# Side-chain changes in a nanobody against a PadR-family regulator

Our target is a DNA-binding transcriptional regulator of the PadR family, from Actinomycetes.

Target sequence: MTSRGNLSPVVLAVLALLAEGPRHAYGMQQLIKERGVDLVVNVRTRSGLHTALDRLVRDGLVRVHAVERAERRPERTLYAITETGREALLAAVRSGISAPAAEFPLFPAAVSFLHLLTPEDTLVHLRQRIEALRQQLDTTEAVLQASHKAYVPRLHLLEHEHRTAVVTAELAWLHGVCEDLETGELGWEPYC

Starting nanobody, numbered sequentially and not by an antibody scheme: QVQLQESGGGLVQPGGSLRLSCAASGFTVSDYWMSWVRQAPGEGREWVSSISAGFGATYYADSVKGRFTIARDNVKNTLYLLMDSLKSDDTAVYYCARFSITEVEDSWGQGTQVTVSS

The predicted pose of the binder on its target:
């Protein structure tokens, strides 16, 4: 029953921070980094944060709570969640965990066109992907270890547990495909 | 600059009570995972209690559950540990700590001594 279950991950994260209380944009940017939110949500730039805030204000989910007379800097604008924003946040969380949304990431699409490459070229690039994913996994494991040392309960680590599970599964698949390419069990003649 | 200053320790008899305070500056206490950690002489550091960022869920070590209460005052920007039914095993230096995933080490105060003896 959600009419608003299609919030982008960035917008969802900003709205969730404002549910804790009114905040300036600079304060939210600091918390996104310090809480590791940017490890699961692509919100690393100031412009991405301000774009999300502009959308939330436009849609009535957030309001300007206080404004300084000097207009040069957004950090003087204090934002607050509205009651409509609280309802939208809850609906989006419920929908986000219950409904498997159709997500169309680039990697599966690229994989569907491997016939345009040679098997050798494919192997080179899949090995590069394996190395990149291992580095991402190392980062996530470091967050889990630091959080354990700080006695952070598992409830607050579930997104990192999920990321680890997904990356681990993809690595297993990639290793299998690369092995089949190396042995010649998987091979083809390029169409071009 | 991040600073944490503990106070409120002292000498107390078994069964007594104390309230520890941790005055914070350079950051907002309610924005961070905050903890009390203690260290008895010749021992490693022992986690005592935590309060979550934002909504303020509270957590306690089994050894203090039911006797200690963690709280924060957002107006004074101060973390508290209310200690009741104190025992000799509670004798330690108590530290206030701020956790941040991106920091190499947690921010700690200098500690406050609690001594429980008859």
């Amino acid at each position: 029953m959600t009419s608003r279950g299609n919030l982008s991950p960035v917008v969802l994260a900003v709205l969730a921070l404002l549910a804790e209380g009114p905040r300036h944009a600079y304060g939210m940017q600091q918390l996104i980094k310090e809480r590791g939110v940017d490890l699961v949500v692509n919100v690393r730039t100031r412009s991405g944060l301000h774009t999300a805030l502009d959308r939330l204000v436009r849609d009535g989910l957030v309001r300007v709570h206080a404004v300084e007379r000097a207009e040069r800097r957004p950090e003087r604008t204090l934002y607050a969640i509205t009651e409509t924003g609280r309802e939208a946040l809850l609906a989006a969380v419920r929908s986000g965990i219950s409904a498997p949304a159709a997500e169309f990431p680039l990697f599966p699409a690229a994989v569907s066109f491997l016939h345009l490459l040679t098997p050798e070229d494919t192997l080179v690039h899949l090995r590069q992907r394996i190395e990149a994913l291992r580095q991402q996994l190392d980062t996530t494991e470091a967050v889990l270890q630091a959080s354990h040392k700080a006695y952070v309960p598992r409830l607050h680590l579930l997104e990192h547990e999920h990321r680890t599970a997904v990356v681990t599964a993809e690595l297993a698949w990639l290793h299998g495909v690369c092995e089949d390419l190396e042995t010649g069990e998987l091979g083809w003649e390029p169409y071009c | 600059q991040v600073q944490l200053q503990e106070s409120g320790g002292g000498l107390v008899q078994p069964g007594g009570s104390l309230r520890l305070s941790c005055a914070a500056s350079g950051f907002t206490v309610s924005d961070y995972w905050m903890s009390w950690v203690r260290q008895a002489p010749g021992e490693g550091r022992e986690w005592v209690s935590s309060i979550s960022a934002g909504f303020g869920a509270t957590y306690y070590a089994d050894s203090v559950k039911g006797r200690f209460t963690i709280a924060r005052d957002n107006v004074k920007n101060t973390l508290y540990l209310l200690m009741d039914s104190l025992k000799s095993d509670d004798t330690a230096v108590y530290y206030c700590a701020r956790f941040s995933i991106t920091e190499v080490e947690d921010s700690w105060g200098q500690g406050t001594q609690v001594t429980v003896s008859s």

All structures and binding effects here are computed, and would need experiments to confirm them.

## Aspartate 31 to threonine

We begin in the binder's CDR1, changing aspartate 31 to threonine. Asp31 forms a salt bridge with the target's Arg23, rests against Leu31 and hydrogen-bonds through its backbone to Arg35.

This mutant ranks far lower than the starting design, which remains the current lead. No reliable complex is predicted. Threonine is neutral and branched, so lost charge or altered shape could be responsible.

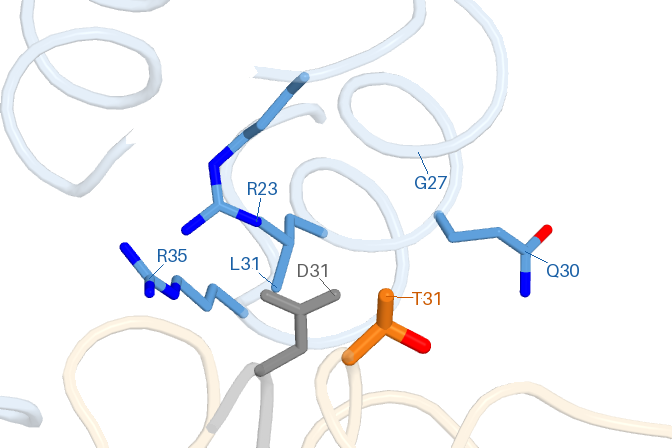
Binder aspartate 31 (gray) to threonine (orange), with target residues including Arg23, Leu31 and Arg35 in blue. These views use one predicted model apiece and draw its polar contacts as dashes; the text goes by what most predictions agree on, which may be fewer bonds.

## Glycine 54 to glutamine and phenylalanine 55 to methionine

In CDR2, we change glycine 54 to glutamine and phenylalanine 55 to methionine. Gly54 grazes the target's Glu20 and Arg35, while Phe55 lies against Ala19 and Glu20.

The pair is expected to reduce affinity sharply, and the binder's placement becomes uncertain. Crowding at 54 or losing the ring at 55 could explain it, but we cannot separate them.

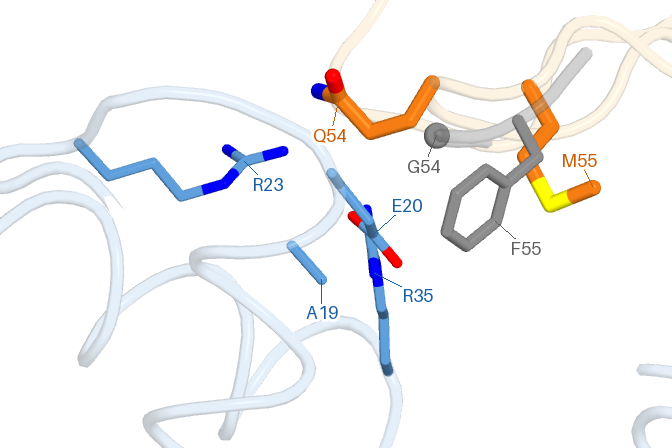
Glycine 54 to glutamine and phenylalanine 55 to methionine, with target Ala19, Glu20, Arg23 and Arg35.

## Valine 104 to alanine

Now consider valine 104 to alanine, in CDR3. In the starting design, Val104 has no consistent contact with the target.

The ranking hardly moves, so valine stays. Alanine makes no steady contact either, which probably explains the indifference.

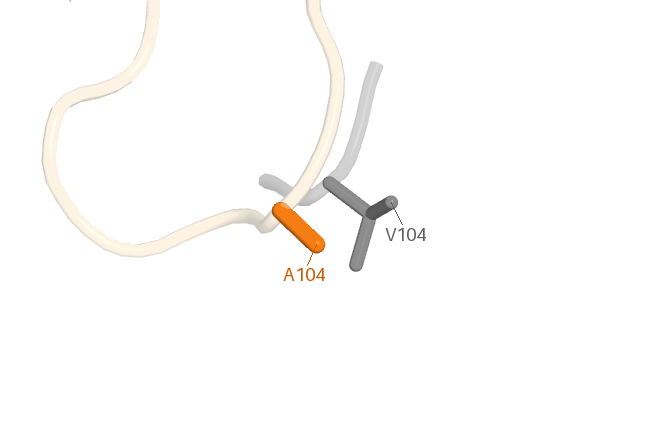
Valine 104 to alanine, with no target residue near enough to draw.

## Serine 35 to lysine

Back in CDR1, we change serine 35 to lysine. The serine only brushes the target's Ala150.

Predicted affinity is about the same, and we keep the current lead. Lys35 settles against Ala150, and the binder's Ile101 picks up the target's Glu34 and Gly36. Extra contacts evidently need not improve a design.

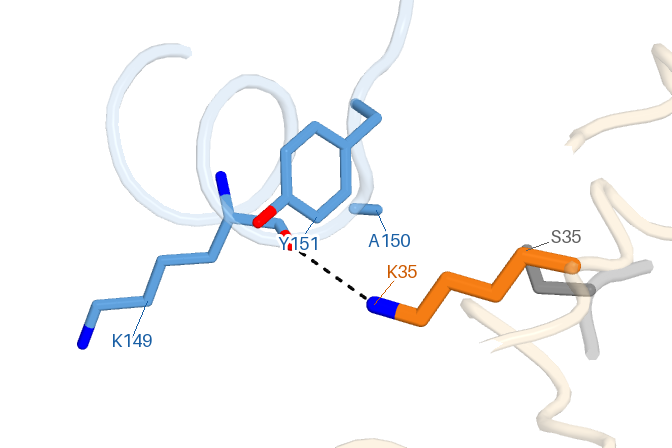
Serine 35 to lysine, beside target Lys149, Ala150 and Tyr151.

## Tryptophan 33 to tyrosine

Nearby, we change tryptophan 33 to tyrosine. The large Trp33 ring covers the target's Val152, Pro153 and His156.

This mutant ranks level with the current lead and is set aside. Tyr33 keeps Val152 and Pro153 but trades His156 for Tyr151, adding a hydrogen bond to that residue's backbone. Meanwhile, the binder's Ser100 replaces Tyr32 as a hydrogen-bond partner of target Glu34. Gains and losses may cancel.

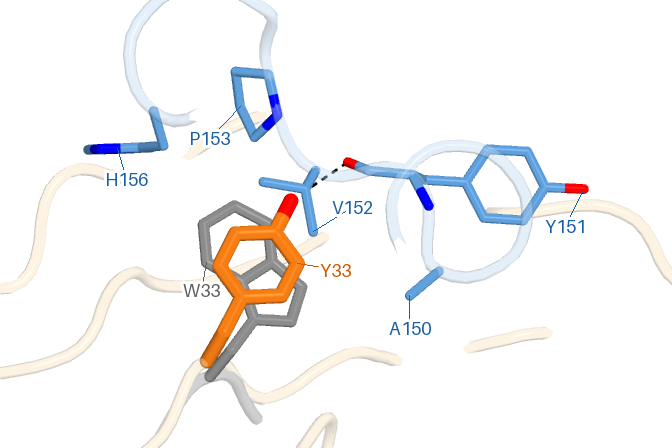
Tryptophan 33 to tyrosine, with target Tyr151, Val152, Pro153 and His156.

## Threonine 102 to alanine and glutamate 103 to lysine

In CDR3, we combine threonine 102 to alanine with glutamate 103 to lysine. Thr102 skims the target's Lys33 and Glu34, and Glu103 puts a negative charge near that same Glu34.

Together they are expected to enhance affinity, and this mutant becomes the current lead. Ala102 lies against Glu34, their backbones sharing a hydrogen bond, and the binder's Ser100 also bonds to Glu34. Lys103 makes only faint contact there. Relief of charge repulsion plausibly lets the loop settle, though neither change can take sole credit.

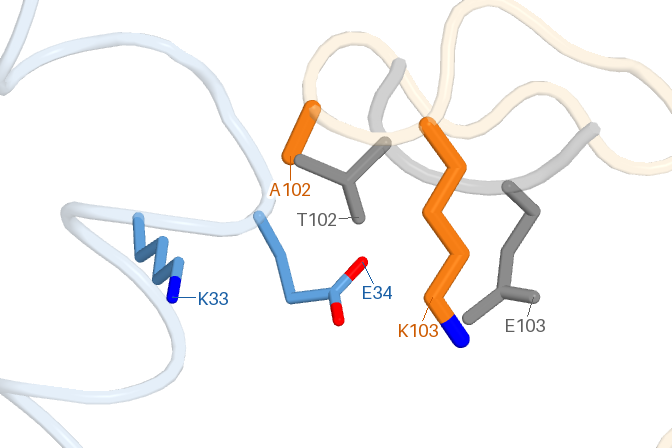
Threonine 102 to alanine and glutamate 103 to lysine, beside target Lys33 and Glu34.

## Serine 50 to aspartate and phenylalanine 99 to glutamate

On this background, we change serine 50 to aspartate and phenylalanine 99 to glutamate. Ser50, in CDR2, lightly touches the target's Tyr151. Phe99, in CDR3, nestles among the target's Ala146, Ser147, Ala150 and Val152.

The mutant ranks much lower, with no dependable binding arrangement. Burying a carboxylate against that largely nonpolar patch is probably costly, although Asp50 may contribute too.

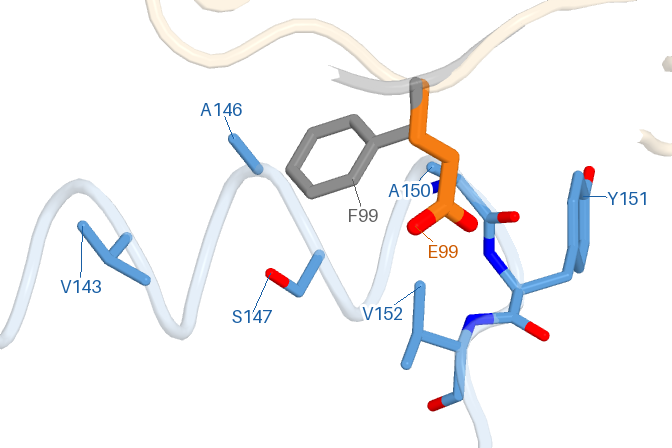
Phenylalanine 99 to glutamate, laid onto the earlier design's pose, with target Ala146, Ser147, Ala150 and Val152.

## Serine 100 to aspartate and valine 104 to alanine

Here we pair serine 100 to aspartate with valine 104 to alanine. In the current lead's CDR3, Ser100 hydrogen-bonds to target Glu34, and Val104 now meets target Val143 and Ala146.

Little change in affinity is expected, and the pair is not adopted. Asp100 loses the hydrogen bond and hardly reaches Glu34, while Ala104 retains only Val143. Either both changes matter little, or they offset each other.

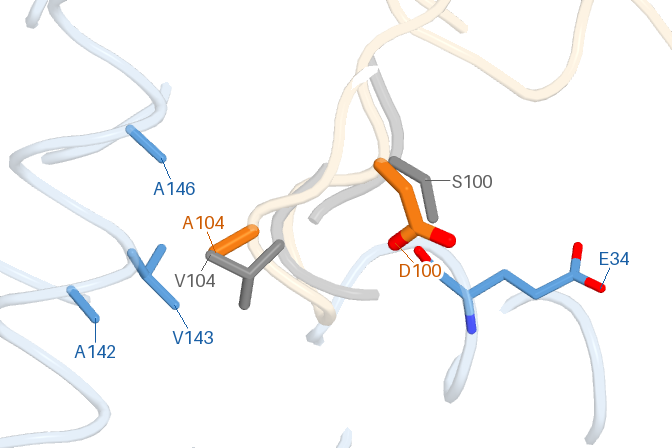
Serine 100 to aspartate and valine 104 to alanine, with target Glu34, Ala142, Val143 and Ala146.

## Valine 104 to alanine, with serine 100 retained

Now we change only valine 104 to alanine, trimming the side chain that rests on the target helix at Val143 and Ala146.

This ranks higher and becomes the current lead. Ala104 keeps Val143, and the binder's Ile101 gains target Val152. Binder Ala102 gives up its packing and backbone bond with target Glu34 and meets Arg35 instead.

A smaller residue may let CDR3 reseat itself. The same change was neutral in the starting design, so context matters. We can also infer that Asp100 cancelled the benefit in the previous mutant, perhaps by repelling Glu34.

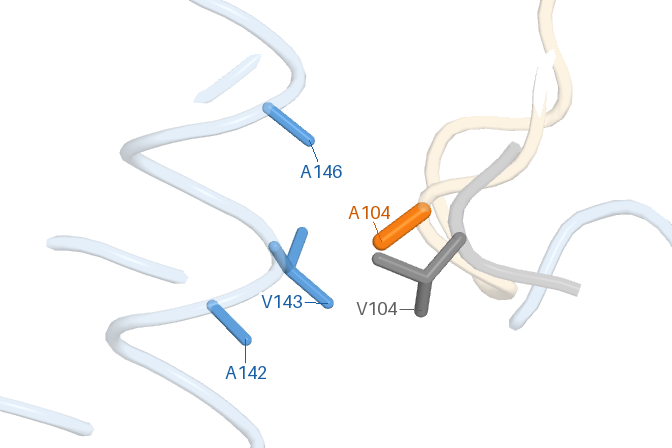
Valine 104 to alanine, beside target Ala142, Val143 and Ala146.

## Tryptophan 33 to lysine and alanine 104 to aspartate

Next come tryptophan 33 to lysine and alanine 104 to aspartate. Trp33 spans the target's Val152, Pro153 and His156, and Ala104 touches its Val143.

A steep reduction in affinity is expected, and no trustworthy complex emerges. Both changes put charge against mostly nonpolar surfaces, so either could be to blame.

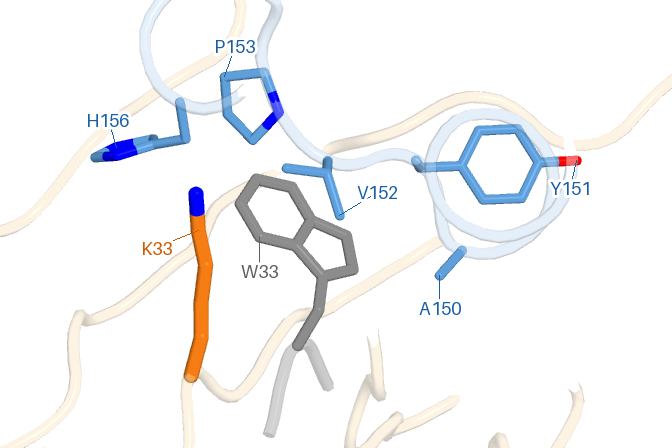
Tryptophan 33 to lysine, with target residues including Val152, Pro153 and His156.

## Serine 52 to arginine

In CDR2, we change serine 52 to arginine. The small serine just reaches the target's His156.

Arginine ranks far lower and leaves the binder without a convincing placement. There may be too little room for a long, charged side chain, though we have no contacts to check that against.

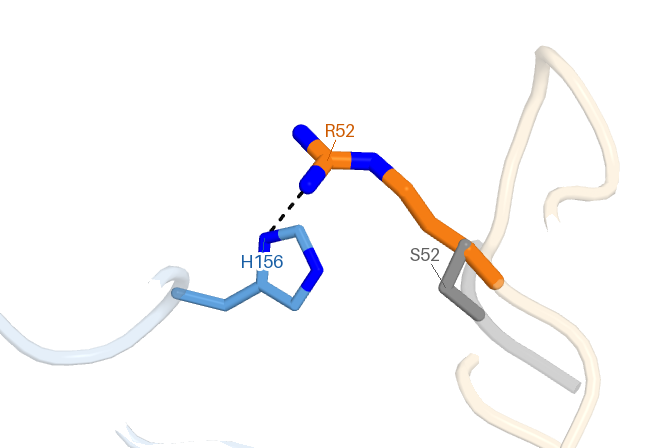
Serine 52 to arginine, beside target His156.

## Tyrosine 32 to lysine

What about tyrosine 32 to lysine? In the current lead, this CDR1 ring leans on the target's Glu34.

The ranking is essentially unchanged, so tyrosine stays. Despite its opposite charge, Lys32 scarcely touches Glu34. Binder Ile101 gains target Leu157, while binder Ala102 loses Arg35. The salt bridge from binder Asp31 to target Arg23 also disappears, suggesting that this bridge alone does not explain the result with Thr31.

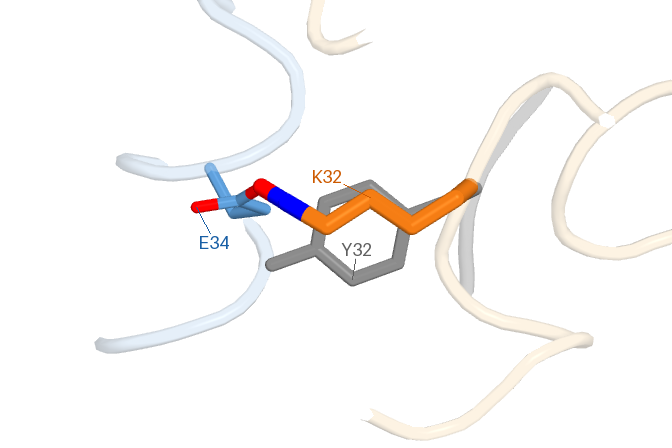
Tyrosine 32 to lysine, beside target Glu34.

## Tryptophan 33 to tyrosine, with the altered CDR3

We return to tryptophan 33 to tyrosine, now in a binder carrying Ala102, Lys103 and Ala104. Trp33 still covers the target's Val152, Pro153 and His156.

This time the mutant ranks lower. Tyr33 again exchanges His156 for packing and a hydrogen bond at Tyr151, keeping Val152 and Pro153. These contacts do not explain why a previously neutral swap now has a cost.

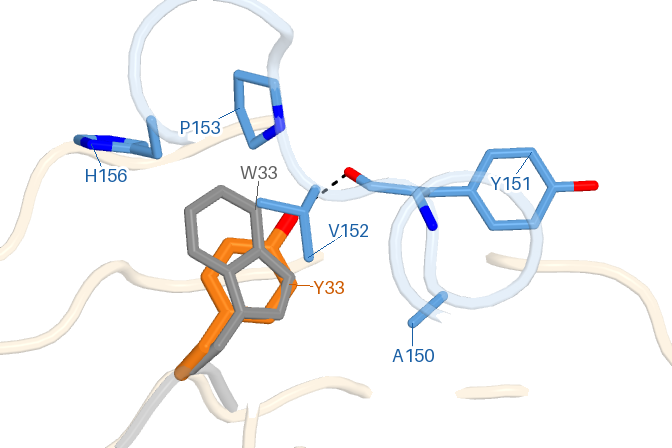
Tryptophan 33 to tyrosine, with target Ala150, Tyr151, Val152, Pro153 and His156.

## Glycine 54 to asparagine and phenylalanine 99 to tyrosine

This mutant combines glycine 54 to asparagine with phenylalanine 99 to tyrosine. Gly54 sits at the fringe of the target's Glu20 and Arg35, and Phe99 contacts its Ala146, Ser147, Ala150 and Val152.

The combination is expected to reduce affinity. Asn54 remains marginal, while Tyr99 preserves the packing and adds hydrogen bonds to the side chain and backbone of Ser147. The contacts offer no clear explanation. Stripping water from the hydroxyl, or losing glycine's flexibility, might outweigh the new bonds.

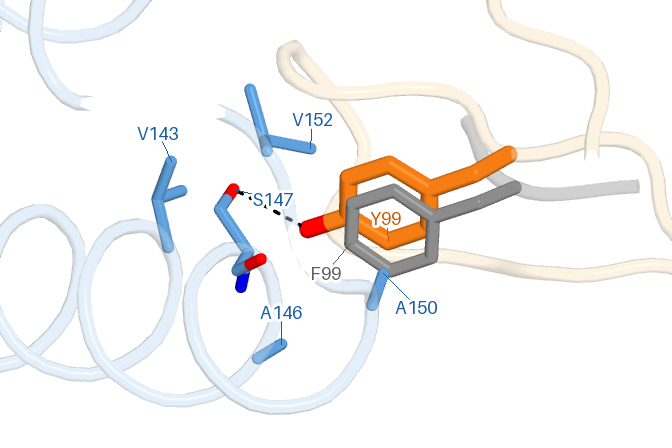
Phenylalanine 99 to tyrosine, with target Ala146, Ser147, Ala150 and Val152.

## Phenylalanine 55 to lysine

Now take phenylalanine 55 to lysine, replacing the CDR2 ring that lies over the target's Ala19 and Glu20.

It ranks far below the current lead. Lys55 loses that packing and ends up near the target's positively charged Arg86. In CDR3, Ile101 loses target Val152, while Ala102 gains target Glu34. Lost packing and repulsion probably both contribute, and the earlier methionine mutant is consistent with a need for the ring.

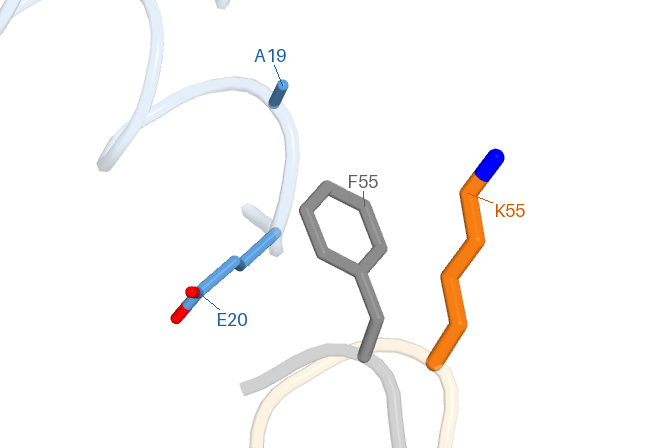
Phenylalanine 55 to lysine, beside target Ala19 and Glu20.

## Tryptophan 33 to threonine

In CDR1, we change tryptophan 33 to threonine, again at the contact with target Val152, Pro153 and His156.

Predicted affinity falls steeply. Thr33 only grazes Pro153 and His156, although the binder's Val37 gains target Tyr151. Threonine seems too small to cover this surface, which would fit the milder results with tyrosine.

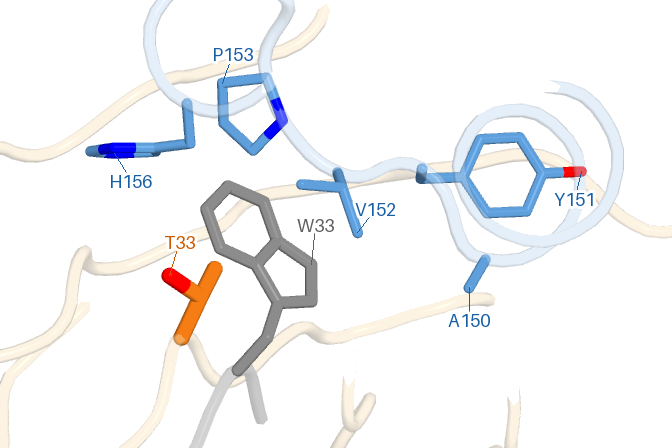
Tryptophan 33 to threonine, with target Tyr151, Val152, Pro153 and His156.

## Alanine 102 to glycine

In CDR3, we change alanine 102 to glycine. Ala102 currently rests against the target's Arg35.

The change is expected to enhance affinity, and we carry it forward. Gly102 gives up the Arg35 contact, but both it and its neighbour Ile101 form backbone hydrogen bonds to the backbone of target Glu34. Glycine's freedom probably helps the loop align for these bonds.

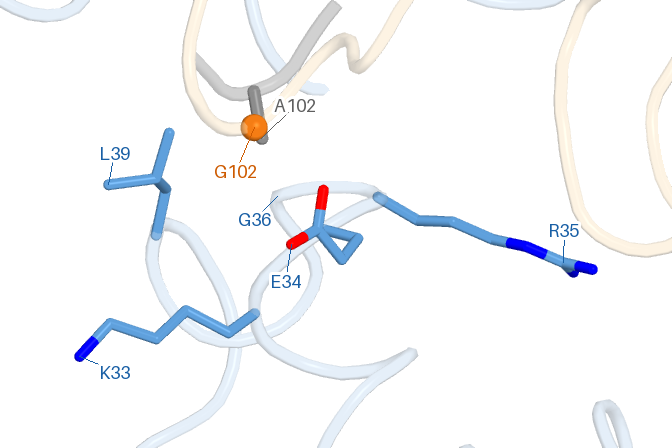
Alanine 102 to glycine, with target residues including Lys33, Glu34, Arg35 and Gly36.

## What this target wants from a binder

The Gly102 mutant is the best design overall, ranking far higher than the start, with a confidently predicted interface. Its net changes are threonine 102 to glycine, glutamate 103 to lysine and valine 104 to alanine.

Final sequence: QVQLQESGGGLVQPGGSLRLSCAASGFTVSDYWMSWVRQAPGEGREWVSSISAGFGATYYADSVKGRFTIARDNVKNTLYLLMDSLKSDDTAVYYCARFSIGKAEDSWGQGTQVTVSS

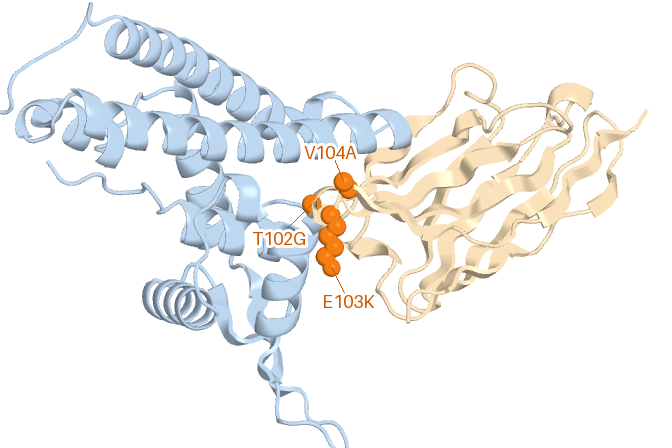
The whole final complex, with the target pale blue, the binder pale orange and side chains that differ from the start as orange spheres.

The predictions favor aromatic side chains on the target's nonpolar patches. The binder's Trp33 covers Val152, Pro153 and His156, its Phe55 covers Ala19 and Glu20, and its Phe99 sits among Ala146, Ser147, Ala150 and Val152. The evidence at 99 comes only from paired changes. Binder Trp47 and Tyr59 add contacts at target Tyr151, Pro153 and His156, but neither is varied here.

Among polar contacts, the predictions favor aspartate at binder position 31, facing target Arg23, and a CDR3 that complements target Glu34. In the final model, Glu34 has hydrogen bonds with the binder's Ser100 and the backbones of Ile101 and Gly102, plus a salt bridge with Lys103. Small residues at 102 and 104 appear to help that fit.

The predictions argue against acidic side chains near Glu34, a bulky charged residue at binder position 52, and small or charged replacements for the rings at 33, 55 and 99. They favor keeping those rings intact while letting CDR3 lie close against Glu34.